# Nanobody mutations at the interface with a HicB antitoxin

The target is a type II toxin-antitoxin system HicB family antitoxin from Actinomycetes, possibly a single domain of it.

Target sequence: MAKHRLSVVTYREDDGRYVAQCLEADISSFGGTRAEAEEMITEALELYLEDEPVPAPVSDAAVGTVEVEVADG

Starting nanobody, numbered sequentially along the chain: QVQLVESGGGLVQAGGSLRLSCTASGRSISKYNGAWFRQAPGKERDRVSAISSSGGSTWYHDSVKGRFTISRDNAKNTVYLQMNSLKPEDTAVYYCAAFVGYIDSPYISFVYWGQGTQVTVSS

All structures and binding outcomes described here are computed predictions, not measurements.

## CDR3 along the target's strands and helix

In round 1, the predicted effect of V111->L is unfavorable for binding. In the parent (the best design so far, here the starting nanobody), CDR3 residue V111 rests against target I27 and Y48. Leucine is similarly hydrophobic but longer, and the mutant cannot be placed reliably on the target. Valine stays.

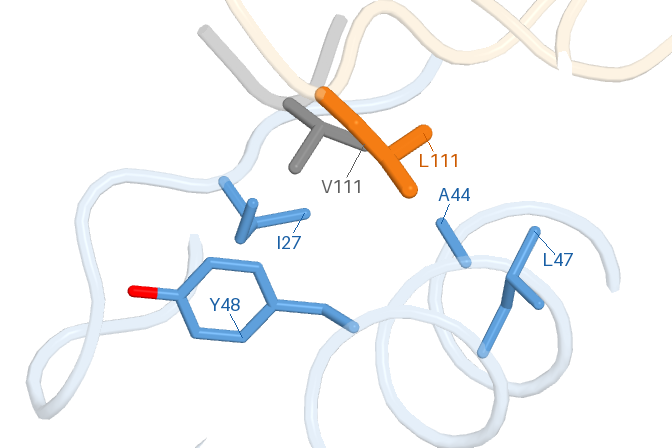
V111->L beside target I27, A44, L47 and Y48, with the old side chain gray, the new one orange and target residues blue. Only one of the repeated predictions is pictured each time, with dashes for its possible hydrogen bonds; the text goes by what most predictions agree on, which may be fewer bonds.

In round 2, the binder bearing F110->I is predicted to engage the target more tightly than the parent does. Isoleucine keeps the backbone hydrogen bond with target strand residue S28 but gives up the ring's contact with target F30. Elsewhere, the backbone of binder P106 gains a hydrogen bond to target R17, while binder V100 leaves target A44. A smaller side chain may let the loop settle better. The mutation is carried forward.

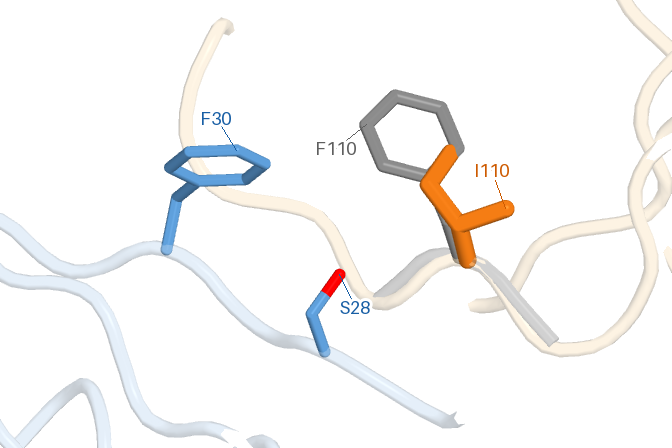
F110->I with target S28 and F30.

In round 3, Y107->N yields a binder expected to grip the target less firmly than the parent. The CDR3 tyrosine lies across target R17, F30, G31 and G32. Asparagine retains F30 and G31 and hydrogen-bonds to target E36, but loses R17 and G32, and the bond from binder P106 to R17 disappears. The new polar contact apparently cannot replace the ring's coverage.

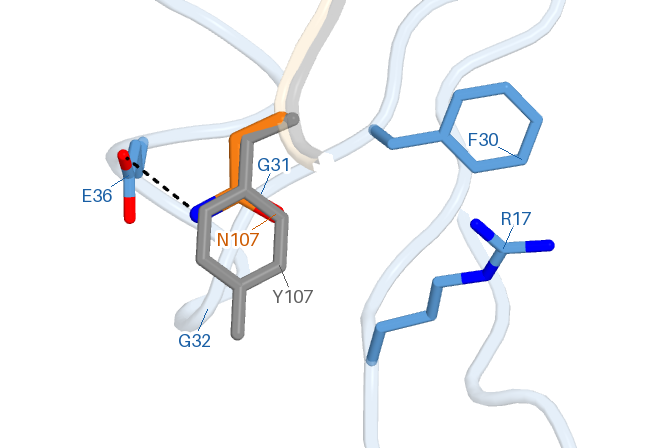
Y107->N with target R17, F30, G31, G32 and E36.

In round 4, introducing Y107->Q brings a large predicted impairment, and no dependable binding arrangement emerges. Glutamine reaches farther than asparagine but also lacks a broad ring, which probably suits the flat surface over the target's glycines. Tyrosine stays.

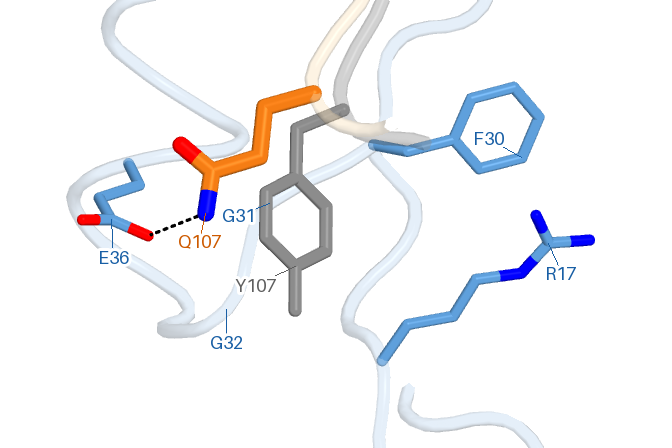
Y107->Q with target R17, F30, G31, G32 and E36.

## CDR1 at the acidic end of the helix

In round 5, the predicted effect of K31->A is strongly unfavorable. The binder's lysine forms salt bridges with target E50 and D51, touches target L47 and hydrogen-bonds to its backbone. Alanine has neither the charge nor the reach for this, which plausibly explains why the complex becomes uncertain. Lysine is retained.

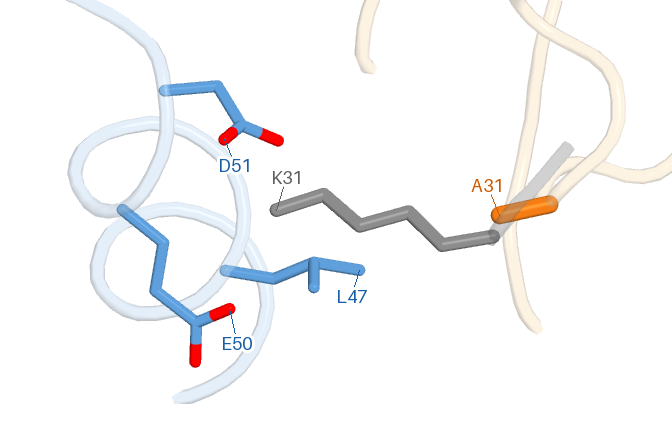
K31->A with target L47, E50 and D51.

## CDR3 around target R17 and F30

In round 6, the binder bearing I108->Y is predicted to engage the target more tightly than the parent does. Isoleucine offers only a backbone hydrogen bond with target F30. Tyrosine preserves it and also lies against F30, while neighboring binder Y107 gains contact with target M40. This added hydrophobic contact likely accounts for the gain, and Y108 joins the parent.

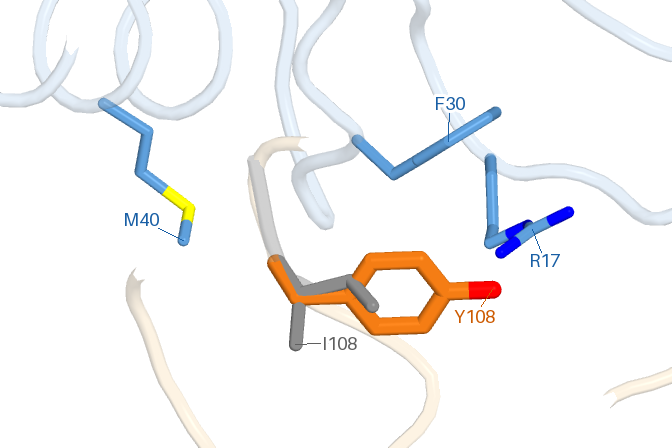
I108->Y with target R17, F30 and M40.

In round 7, Y107->H yields a binder expected to grip far less firmly. The parent's tyrosine now spans target R17, F30, G31, G32 and M40, whereas the histidine variant finds no convincing placement. Aromatic character alone seems insufficient, perhaps because histidine is smaller and more polar.

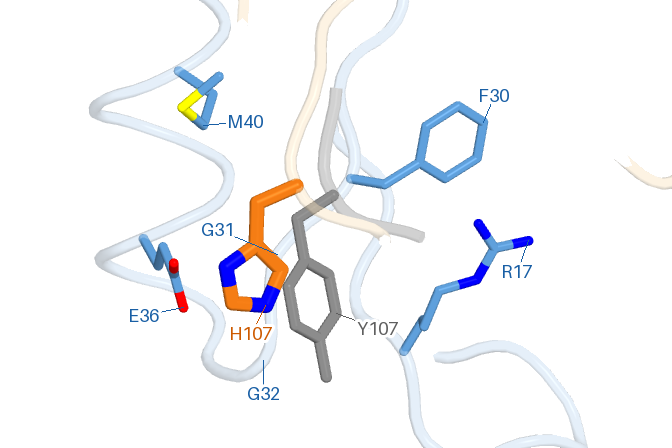
Y107->H with target R17, F30, G31, G32, E36 and M40.

In round 8, introducing Y108->V impairs predicted binding. The backbone hydrogen bond with target F30 survives, but the side-chain contact goes, as does that between binder Y107 and target M40. Valine thus undoes the gains of round 6, presumably because it is too short.

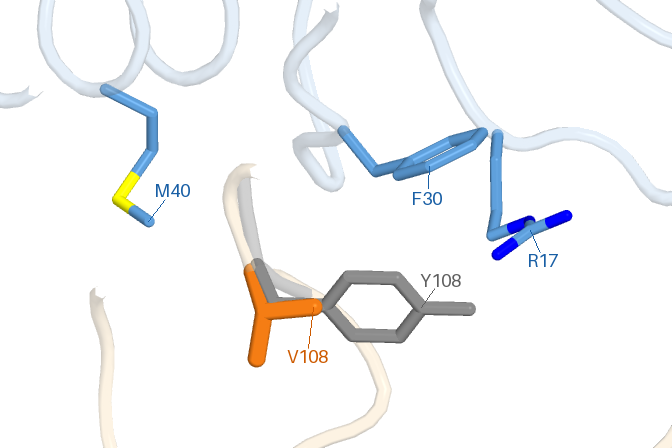
Y108->V with target R17, F30 and M40.

In round 9, the predicted effect of Y108->R is strongly unfavorable, leaving the binder's position unresolved. Arginine replaces the ring beside target F30 with a flexible, positively charged side chain that nearby target R17 may repel. Y108 stays.

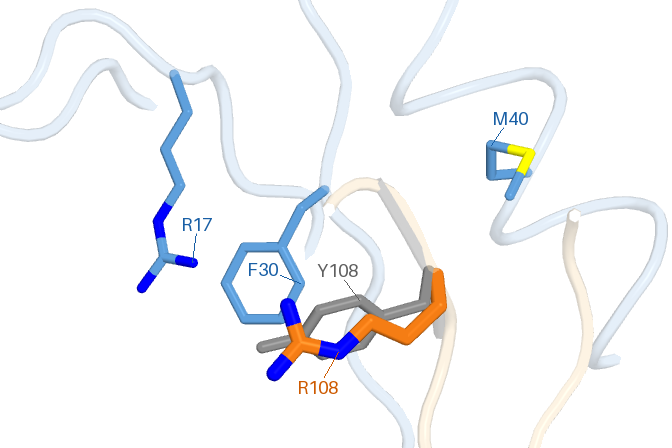
Y108->R with target R17, F30 and M40.

In round 10, the binder bearing I110->Y is predicted to engage the target far less tightly than the parent does. Isoleucine pairs with target S28 through its backbone, while tyrosine gives no trustworthy complex. Together with round 2, this suggests that a bulky ring here disturbs the loop's fit along the strand.

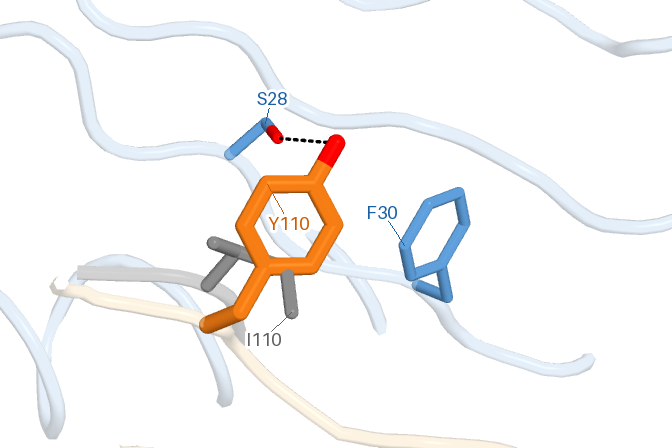
I110->Y with target S28 and F30.

In round 11, P106->D yields a binder expected to grip less firmly. Both CDR3 residues hydrogen-bond to target R17 through the backbone, and aspartate forms no salt bridge with it despite the opposite charge. The contacts do not explain the decline, and proline stays.

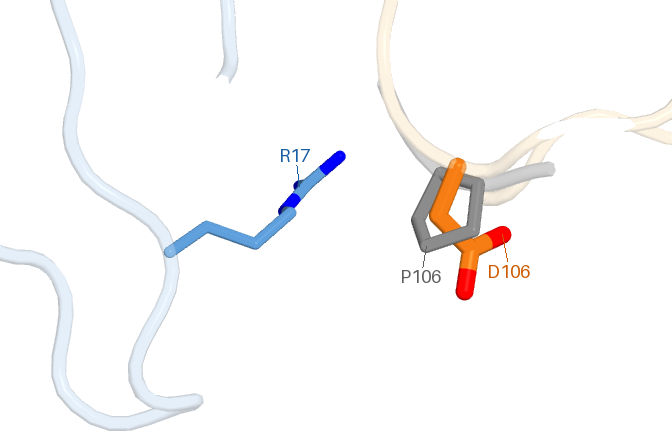
P106->D with target R17.

## CDR3 from the helix face to the strands

In round 12, introducing V111->L brings a large predicted improvement. Valine in this parent touches only target Y48, whereas leucine reaches both L47 and Y48 on the helix. Binder Y112 gains contact with target E52 as binder R27 ceases to lie against it, and binder K31 lets go of target L47.

The same mutation was unfavorable in round 1, before I110 and Y108 were present. These may position the loop so that leucine fits, although their separate roles are untested. L111 is carried forward.

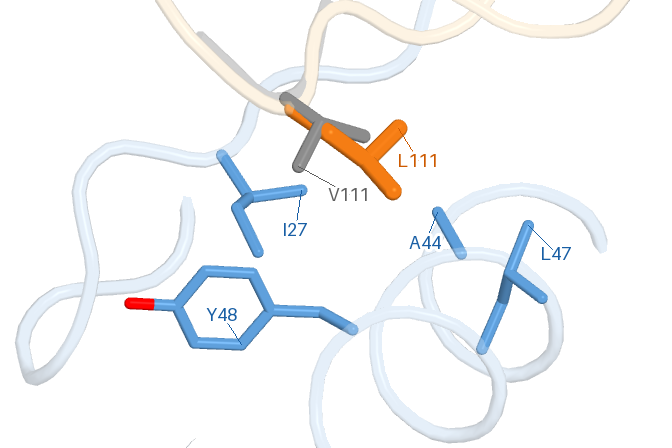
V111->L with target I27, A44, L47 and Y48.

In round 13, the predicted effect of Y107->G is strongly unfavorable. Tyrosine now covers target R17, G31 and G32, while glycine merely grazes target F30, G31, E36 and M40. Binder P106 loses its bond to R17, binder K31 its salt bridge with target E50, and binder Y112 its close contact with target E52.

Binder S109 gains a hydrogen bond to the M40 backbone, but binder framework residue E44 approaches the like-charged target E13. These scattered changes suggest that the ring helps orient the whole nanobody, and it is retained.

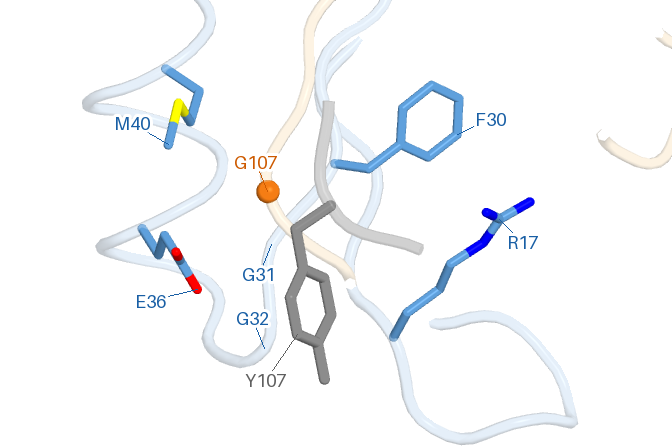
Y107->G with target R17, F30, G31, G32, E36 and M40.

In round 14, the binder bearing P106->R is predicted to engage the target about as tightly as the parent does. Arginine, like proline, touches target R17 and bonds to it through the backbone. It adds a salt bridge and a hydrogen bond with target D15 but places positive charge near R17. Attraction and repulsion may cancel, and proline stays.

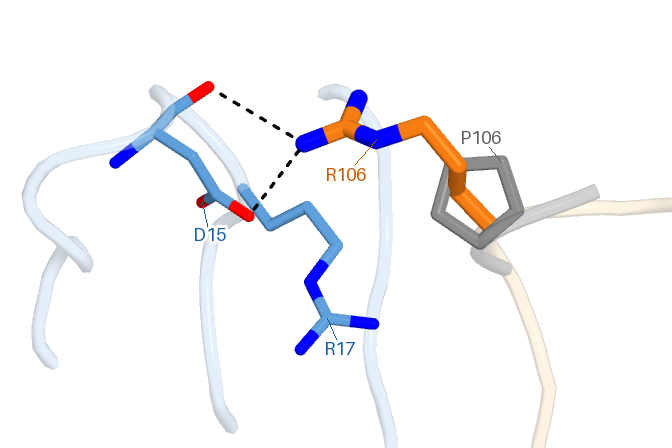
P106->R with target D15 and R17.

In round 15, Y112->I yields a binder expected to grip about as firmly as the parent. The CDR3 tyrosine touches target Y48 and E52 and hydrogen-bonds to E52, whereas isoleucine only brushes Y48. Binder R27 may compensate: it regains contact with E52 and trades its hydrogen bond to the backbone of target D51 for a salt bridge. The mutation is not adopted.

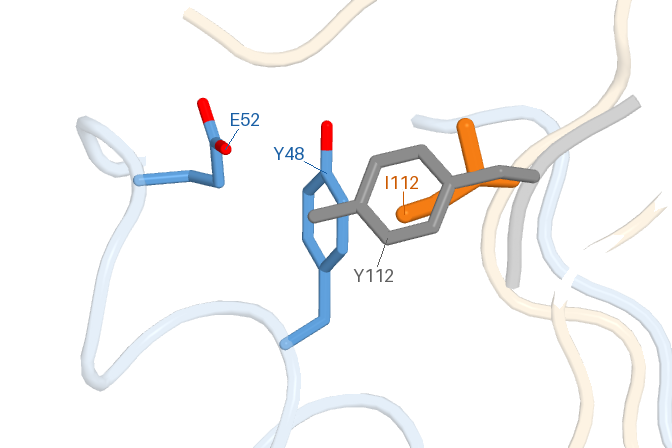
Y112->I with target Y48 and E52.

In round 16, introducing S109->H brings a large predicted impairment. This CDR3 serine sits against target strand residue S29 and hydrogen-bonds to it. With histidine, no credible complex is obtained, probably because the ring is too large for so close an approach. Serine stays.

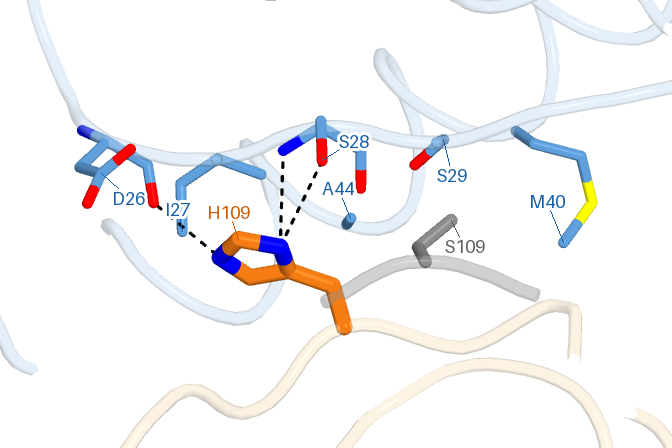
S109->H with target D26, I27, S28, S29, M40 and A44.

In round 17, the predicted effect of Y108->L is unfavorable. Leucine keeps both the backbone bond and the side-chain contact with target F30, but lacks the hydrogen bond that tyrosine makes to target R17 in this parent. Hydrophobic bulk therefore appears to supply only part of tyrosine's contribution, and Y108 is retained.

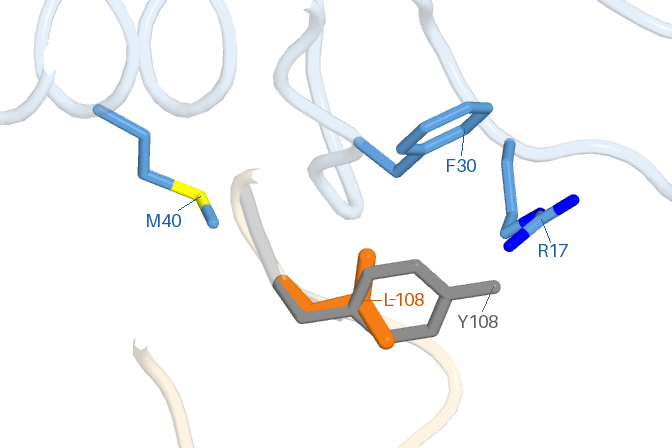
Y108->L with target R17, F30 and M40.

## The complete interface

The best design, from round 12, carries I108->Y + F110->I + V111->L. It has a confidently modelled interface and is predicted to bind far better than the starting nanobody.

Final sequence: QVQLVESGGGLVQAGGSLRLSCTASGRSISKYNGAWFRQAPGKERDRVSAISSSGGSTWYHDSVKGRFTISRDNAKNTVYLQMNSLKPEDTAVYYCAAFVGYIDSPYYSILYWGQGTQVTVSS

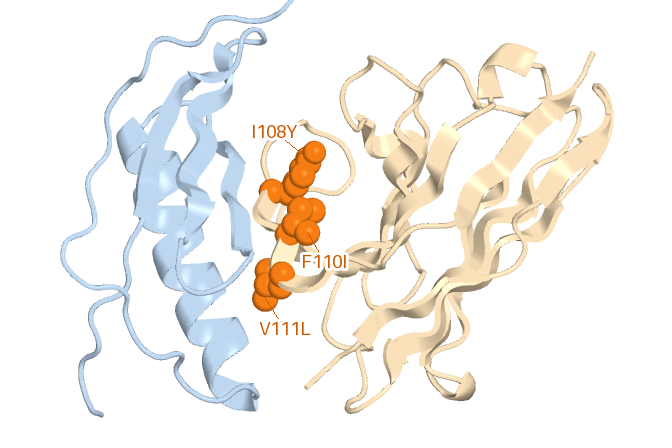
The whole final complex, with the target pale blue, the binder pale orange and side chains that differ from the start as orange spheres.

The predictions favor a CDR3 whose backbone pairs with target S28 and F30. Along it, they favor tyrosine at binder position 107 to cover target R17, G31 and G32, tyrosine at 108 to meet target F30 and R17, a small serine at 109 facing target S29, and an aliphatic isoleucine at 110. With these present, leucine at 111 suits target L47 and Y48. In CDR1, they favor lysine at 31 opposite target E50 and D51.

Binder positions 106 and 112 appear more tolerant, accepting arginine and isoleucine respectively without predicted gain. The predictions argue against aspartate at 106, smaller or more polar residues at 107, aliphatic residues or arginine at 108, bulky rings at 109 or 110, and removing the lysine side chain at 31.